Side-chain recognition between a minibinder and a helix-turn-helix protein

The target is a helix-turn-helix domain-containing protein from Levilactobacillus, and the sequence shown may represent just one domain of it. Its binding site is a patch of helices and connecting loops, approached here by a 65-residue minibinder that presents two helices.

Target sequence: MDKVQITLEAARHNAGYSQKQAAAHLGIHYQTLAAWERDSSNVGIKTIERLSQLYQIPKDYLFLVIKTNLFVLCGNRLID

Starting binder: SNLSKEELKRRRIKDLKENIPDMREYIKEKKREIPPGDEEQQEYLAANIRTLREQERMLKRLEAQ

Here is the predicted structure of the unmutated complex.
Amino acid sequence: MDKVQITLEAARHNAGYSQKQAAAHLGIHYQTLAAWERDSSNVGIKTIERLSQLYQIPKDYLFLVIKTNLFVLCGNRLID
Amino acid sequence: SNLSKEELKRRRIKDLKENIPDMREYIKEKKREIPPGDEEQQEYLAANIRTLREQERMLKRLEAQ
Repeated sequence: MDKVQITLEAARHNAGYSQKQAAAHLGIHYQTLAAWERDSSNVGIKTIERLSQLYQIPKDYLFLVIKTNLFVLCGNRLID
Repeated sequence: SNLSKEELKRRRIKDLKENIPDMREYIKEKKREIPPGDEEQQEYLAANIRTLREQERMLKRLEAQ
């Protein structure tokens, strides 16, 4: 049974940060944060903990988007 | 449906052409600023470099179509 979870993008929005603001707090380029929001497969556990703290949401509520799963479900629209 | 495939491709190419130089400059500055022994910041630098490489590959793929 799945928990209710939200994506990194939704968590950032709910916390009130633009990508540039959140990326600045982390010390990365905002385009890297955008890439993580599309595909979280290379985001390390310490970074997820930092995002959890920054967005003020427990890490267990974060749904980590894996490009393969999301691309199969949503990627046809990006190509179309 | 609003935009043709060709118009969406053109917009993606334009965005990549604007974003890639900005990312390259950011990485260049971070390479100068971050000490080699700062493992956390070096990991973030590596993440930025991977993102740049993905953008460059995407631009090359789109322009080859």

The site includes the target's helical residues L26, Y30, Q31, T32, A35, W36, R38, T47 and R50, together with loop residues G27, I28, H29 and N42. Both chains have an R50, so that residue is always identified by its owner. All structures here are models, and the effects on binding are computed estimates that no experiment has tested. Substitutions are always in the binder, and each mutant is made from and compared with the baseline, the best design up to that point.

1. R50K is predicted to be neutral. The binder's R50, on helix 2, only grazes target N42, and the lysine packs against that residue somewhat more closely. Both side chains are long, flexible and positive, which probably makes them interchangeable at this peripheral contact. The baseline keeps arginine.

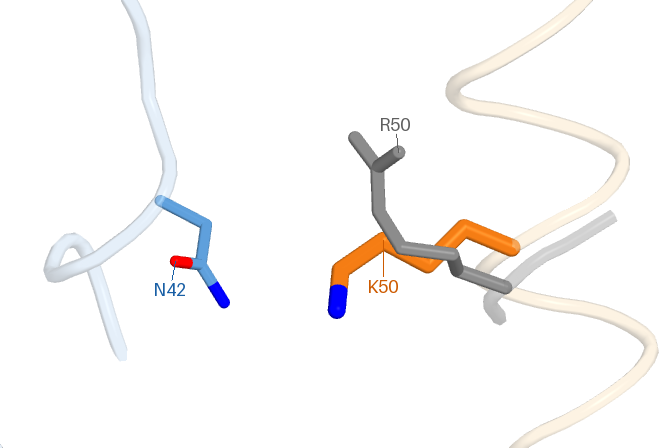
Binder R50K beside target N42, with the old side chain in gray, the new one in orange and the target's residues in blue. Throughout, dashed lines are the polar contacts of just the one model drawn; only those that persist from model to model count as bonds in the text.

2. For K5A, the prediction is also neutral. Position 5 lies early in helix 1, and neither lysine nor alanine makes a lasting contact with the target. Alanine suits a helix and removes no interaction across the interface, so little change is reasonable. The substitution is not carried forward.

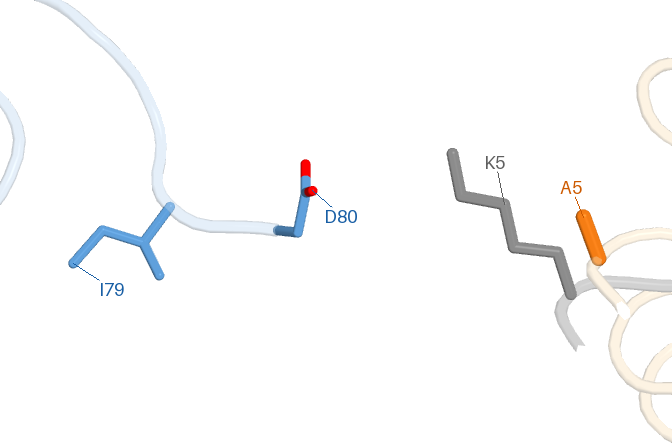
Binder K5A with target I79 and D80.

3. K5N/D22L is predicted to be strongly deleterious. In the baseline, D22 on helix 1 forms a hydrogen bond with target H29, whereas the mutant has no reliably modeled binding arrangement. Leucine is similar to aspartate in shape but cannot hydrogen-bond through its side chain. That loss is the likelier cause, since K5 makes no stable contact, although the two substitutions are not tested separately.

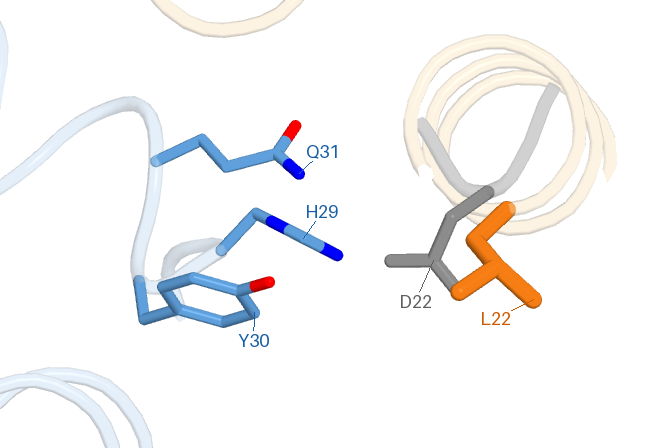
Binder D22L with target H29, Y30 and Q31.

4. The mutant Y26V/Y44I is predicted to be strongly deleterious. Y26 on helix 1 normally rests against target I28 and H29, while Y44 on helix 2 meets target I28 and hydrogen-bonds to the target's R50. With both replaced, the binder cannot be placed with confidence. Valine and isoleucine are hydrophobic, but they lack the reach and flat face of a ring, and probably leave target I28 poorly covered. How the damage divides between them is unknown.

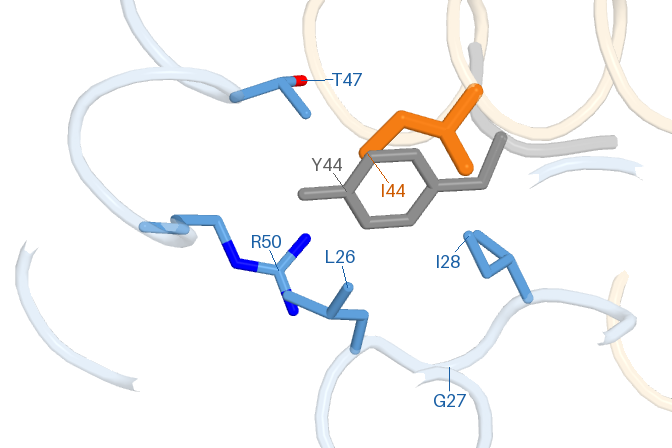
Binder Y44I with target L26, G27, I28, T47 and R50.

5. Q55Y is predicted to be beneficial. The glutamine, on helix 2, hardly reaches target Q31. Tyrosine packs against that residue and hydrogen-bonds to both its side chain and its backbone, apparently because a large ring with a polar tip offers surface and a bonding group together. Elsewhere, binder Y44 gains contact with target L26 and gives up its hydrogen bond to the target's R50. This mutant becomes the baseline.

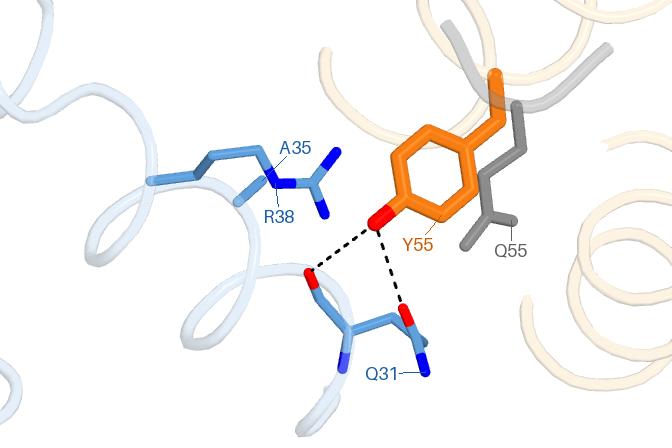
Binder Q55Y with target Q31, A35 and R38.

6. A beneficial effect is predicted for E43G/Y44F. Both positions are on helix 2, and position 43 stays clear of the target as either residue. Y44 packs against target L26 and I28, and F44 extends this contact to target W36 and T47. The tyrosine hydroxyl had already lost its partner, so its removal may let the ring settle into this largely nonpolar patch. Binder E40 also comes to lie against the target's R50, and binder Q41 bonds to the backbone of target L26. A contribution from the glycine cannot be excluded, and both substitutions enter the baseline.

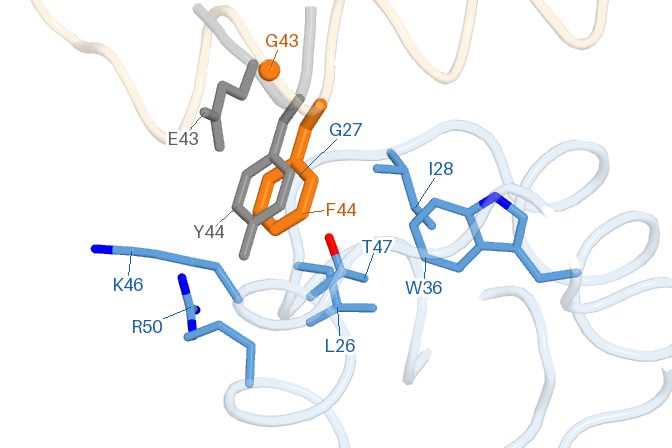
Binder Y44F and E43G with target L26, I28, W36, T47, R50 and neighboring residues.

7. Y55L is predicted to be strongly deleterious. In the current baseline, Y55 packs against target Q31 and hydrogen-bonds to target Q31 and R38. Leucine holds no persistent contact, and the binder shifts, losing the packing of N19 against target Q31 and of E40 against the target's R50. Binder R12 moves away from the like-charged target R38, but this evidently does not compensate. The single substitution suggests that Y55 helps fix the orientation of the whole binder.

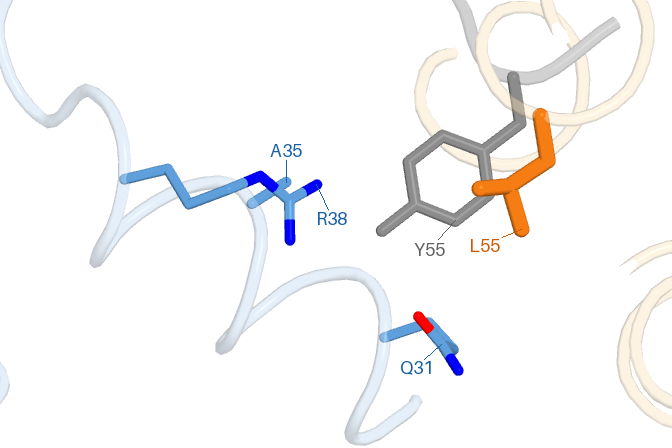
Binder Y55L with target Q31, A35 and R38.

8. For Y26N/E40Y, the predicted effect is strongly deleterious. Baseline Y26 packs against target I28 and H29 and hydrogen-bonds to the backbone of target G27 and I28. E40, on helix 2, forms a salt bridge with the target's R50. The mutant yields no dependable model of the complex. Asparagine is probably too short to stand in for the ring, and tyrosine cannot supply the glutamate's charge, so either substitution could be responsible.

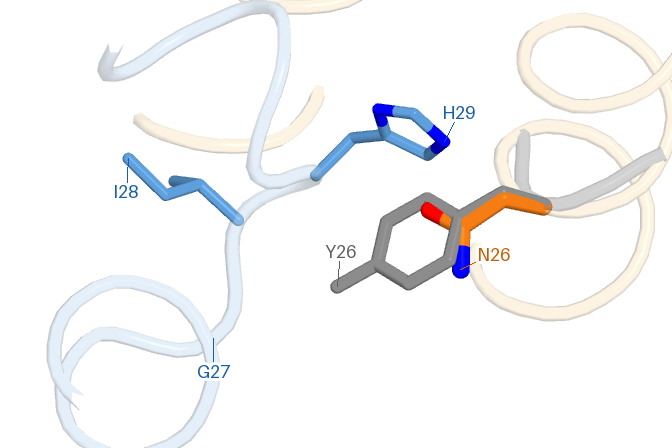
Binder Y26N with target G27, I28 and H29, the mutant being overlaid on the baseline's binding position.

9. Y26D/R50H is predicted to be deleterious. D26 still touches target H29, but the packing against target I28 and the hydrogen bonds to the loop backbone disappear. The binder's R50 has no stable contact in this baseline, while H50 bonds to target N42, and binder Y55 adds a bond to the backbone of target Q31. These gains appear too small to repay the loss of the ring, though its cost is not isolated. The baseline stands.

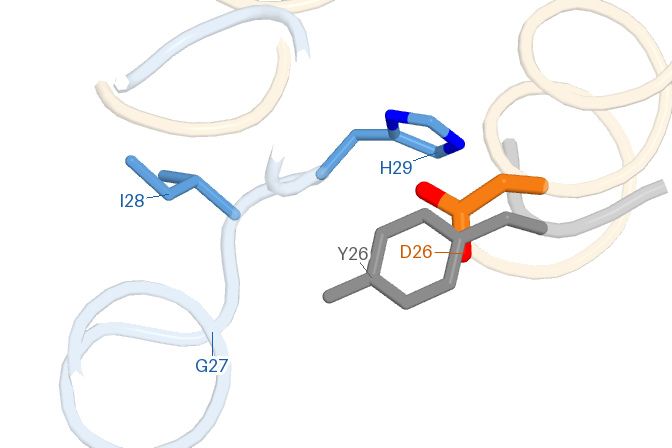
Binder Y26D with target G27, I28 and H29.

10. On its own, D22S is predicted to be deleterious. Serine preserves a hydrogen bond to target H29, yet binder E40 no longer packs against the target's R50, and binder Q41 loses its bond to the backbone of target L26. A short, neutral hydroxyl may hold the histidine less firmly than a carboxylate, or at a different distance, unsettling contacts on the other helix. Keeping a hydrogen bond is therefore no guarantee of keeping its value.

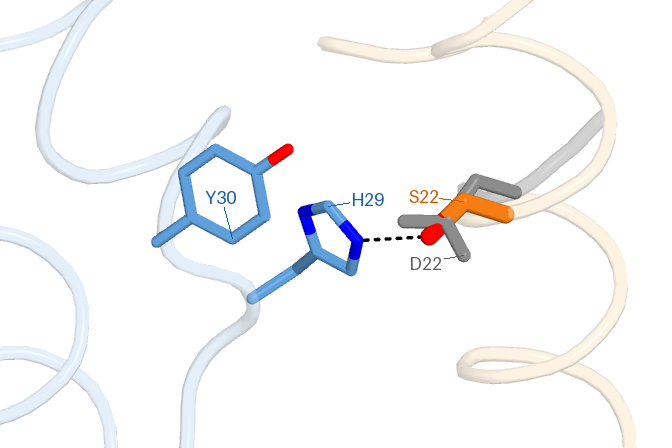
Binder D22S with target H29 and Y30.

11. K30N/E40S is predicted to be strongly deleterious. K30 on helix 1 only brushes target G27 in the baseline, whereas E40 packs against the target's R50 and pairs with its charge. No trustworthy placement emerges for the mutant. Serine has neither the length nor the charge to reproduce the salt bridge, making it the more obvious suspect, but K30N may share the responsibility.

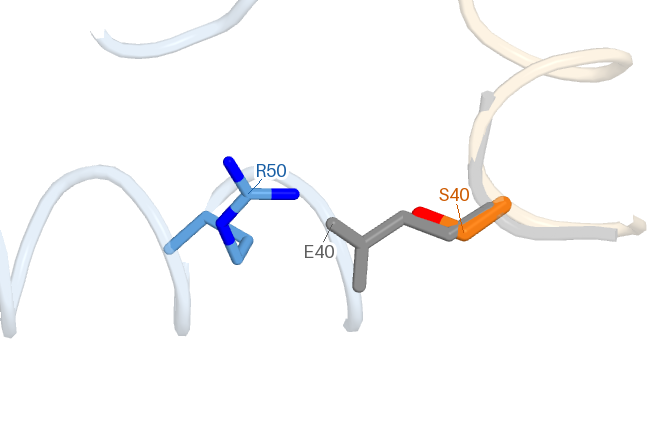
Binder E40S with the target's R50.

12. With K5G/N48S, the prediction is again strongly deleterious. N48, in the middle of helix 2, packs against target I28 and hydrogen-bonds to target T32 and the backbone of target H29. The way the mutant would bind is left uncertain. Serine may be too small to serve all these partners at once. Position 5 has no lasting contact to lose, although glycine could weaken the start of helix 1.

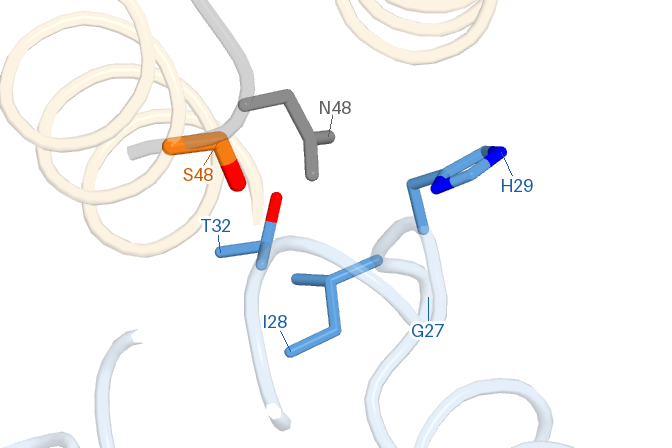
Binder N48S with target G27, I28, H29 and T32.

13. L8A/Y55L is predicted to be deleterious. Position 8 on helix 1 does not engage the target before or after. L55 here packs against target Q31 but cannot make the tyrosine's hydrogen bonds to target Q31 and R38. Binder N19 gains a bond to target Y30 and binder T51 engages target Q31 and T32, while binder Q41 and F44 lose hold of target L26. The penalty is milder than for Y55L alone, although how the alanine softens it is unclear. The baseline keeps its tyrosine.

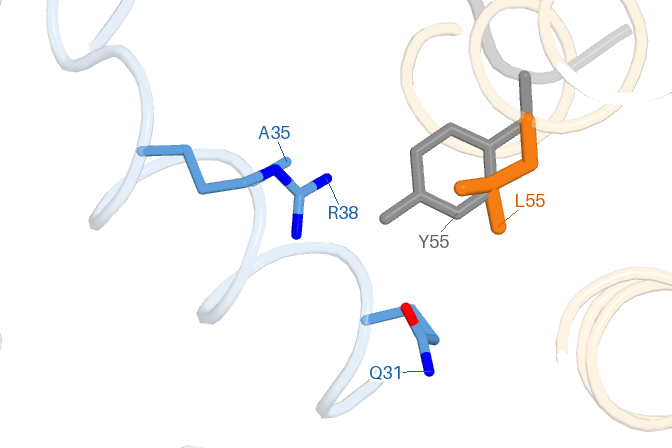
Binder Y55L, in the L8A/Y55L mutant, with target Q31, A35 and R38.

14. The pair L8Y/M23V is predicted to be strongly deleterious. V23 on helix 1 packs against target H29 and Q31, as methionine does, and Y8 remains out of steady contact. Binder T51 even gains interactions with target Q31 and T32, so the contacts do not explain the result. A short, branched valine might fit less closely or suit the helix poorly, or Y8 might disturb the binder's own packing.

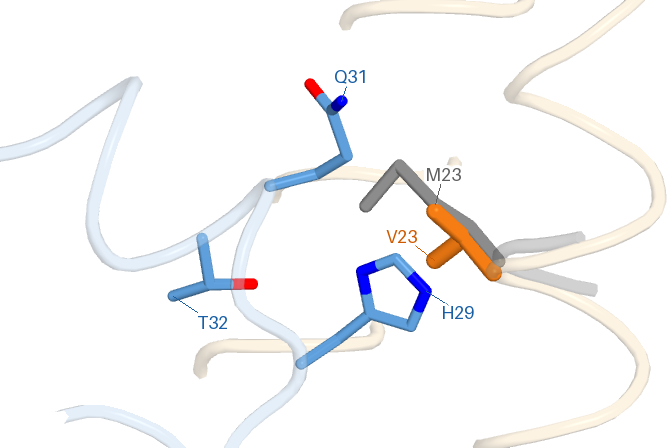
Binder M23V with target H29, Q31 and T32.

15. A deleterious effect is predicted for K30Q/Q65R. Glutamine at position 30 skims target G27 much as lysine does, and the C-terminal residue 65 makes no stable contact in either form. Binder Q41 loses its bond to the backbone of target L26, while binder T51 gains one to target T32. This small exchange gives no clear account of the decline, and neither substitution is kept.

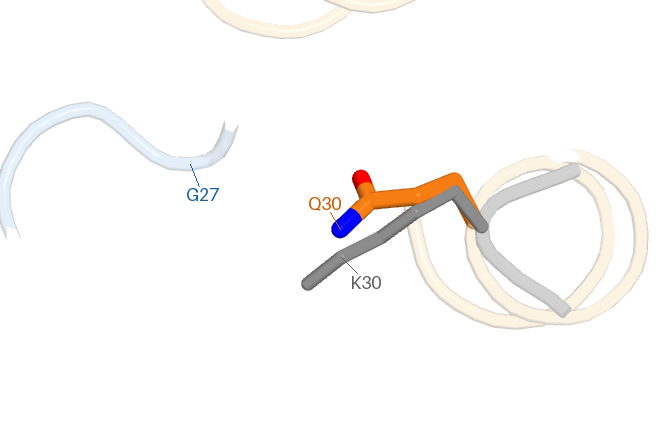
Binder K30Q with target G27.

16. K5I/F44Y is predicted to be deleterious. I5 stays away from the target, and the restored tyrosine packs against target L26, I28 and T47 but not W36. The packing of binder E40 against the target's R50 and the bond from binder Q41 to target L26 also vanish. This largely reverses the gains of mutant 6 while G43 remains, supporting the inference that the hydroxyl hinders the ring's fit, although K5I may contribute.

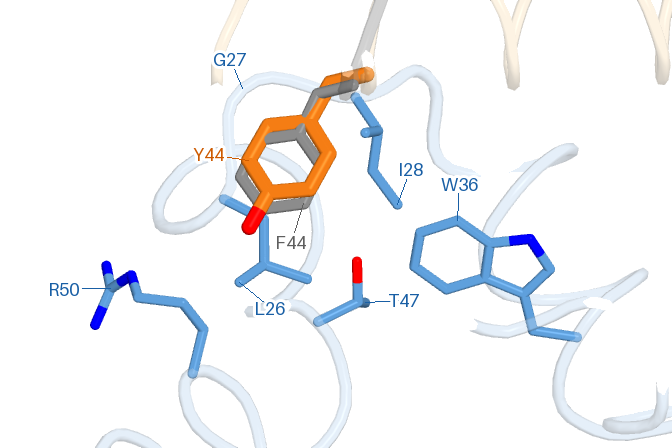
Binder F44Y with target L26, G27, I28, W36, T47 and R50.

17. N19Y/N48D is predicted to be beneficial. Y19 on helix 1 packs against target Q31, as the asparagine does. D48 retains the packing against target I28 and the hydrogen bonds to target T32 and the H29 backbone. The larger ring may cover the glutamine better, and a carboxylate may accept stronger hydrogen bonds than an amide of the same size. Binder R12 also leaves the vicinity of target R38, but that happens in deleterious mutants too. The contacts do not settle which substitution matters, and both join the baseline.

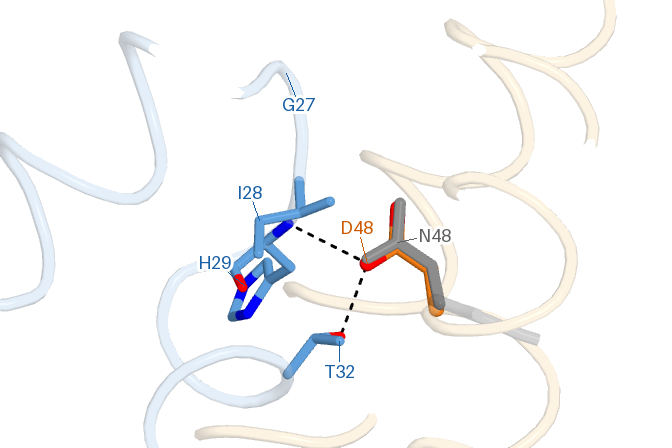
Binder N48D with target G27, I28, H29 and T32.

18. For R12K/D48T, the prediction is deleterious. T48 keeps the hydrogen bonds to target T32 and the H29 backbone but no longer packs against target I28, and the binder changes position. K12 on helix 1 touches target I79, where arginine has no persistent partner, and binder T51 and Y55 gain bonds to target T32 and the Q31 backbone, respectively. Threonine may need a different approach to reach its partners, though K12 could also drive the movement. The baseline is retained.

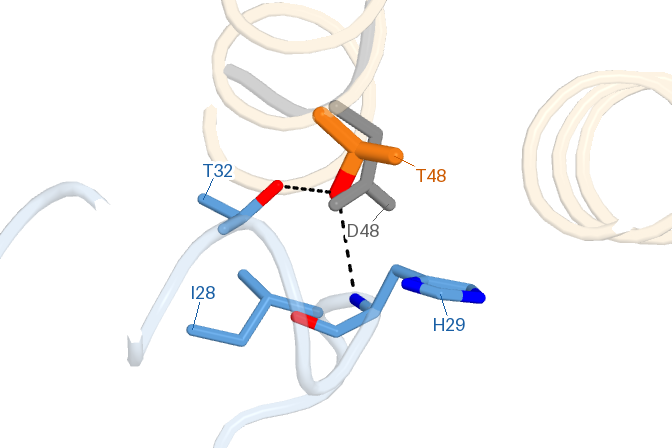
Binder D48T with target I28, H29 and T32, the baseline binder being overlaid on the mutant's binding position.

19. L52A is predicted to be neutral. Although position 52 lies on helix 2 next to the contacting T51, neither leucine nor alanine forms a lasting interaction with the target. The side chain presumably points away from the site, and the baseline keeps leucine.

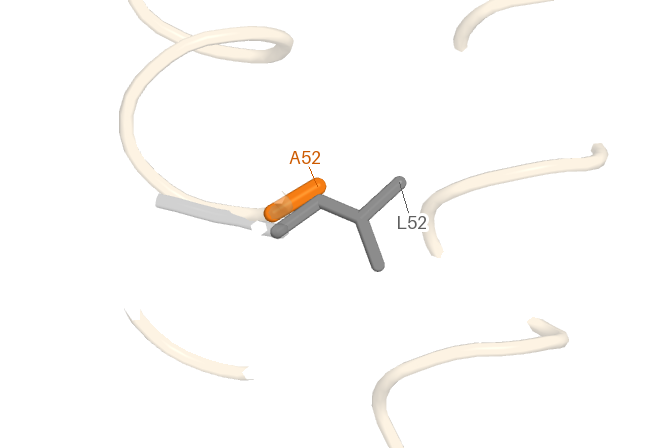
Binder L52A, with no target residue close enough to be drawn.

The best design overall is mutant 17, which carries N19Y/E43G/Y44F/N48D/Q55Y relative to the start. It is predicted to be a large improvement, and its interface is modeled with confidence.

Final binder: SNLSKEELKRRRIKDLKEYIPDMREYIKEKKREIPPGDEEQQGFLAADIRTLREYERMLKRLEAQ

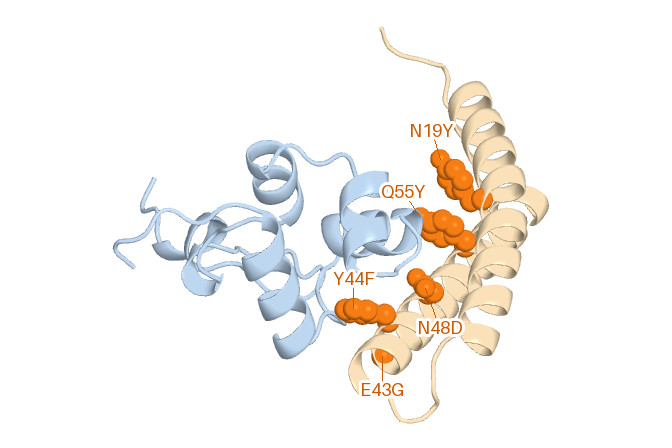
The whole final complex, with the target in pale blue, the binder in pale orange and the side chains that differ from the start as orange spheres.

For this target, the predictions favor aromatic rings matched to their surroundings. Binder position 44 does best with phenylalanine, which fits the largely nonpolar patch of target L26, I28, W36 and T47, with binder A47 alongside against W36. Tyrosine is favored where there are polar partners: at position 26, against the target's G27–H29 loop, and at position 55, against target Q31 and R38. Binder Y19 and M23 provide further packing around target Q31, although their individual contributions are not isolated.

Among polar groups, the models favor aspartate at binder position 22 for target H29 and glutamate at 40 for the target's R50. Position 48 appears to need the shape of aspartate or asparagine, which can bond to target T32 and the H29 backbone while touching I28. In the final model, binder K30 and Q41 add bonds to the backbone of target G27 and L26, respectively, and binder T51 rests on target T32. Alanine at 5 or 52 and lysine at binder position 50 are predicted to be tolerated.

The predictions most directly disfavor leucine at 55 and serine at 22. With less certainty, because the evidence comes from paired substitutions, they also argue against small residues at 26, isoleucine or a restored tyrosine at 44, loss of the charge at 40, serine or threonine at 48, leucine at 22 and valine at 23.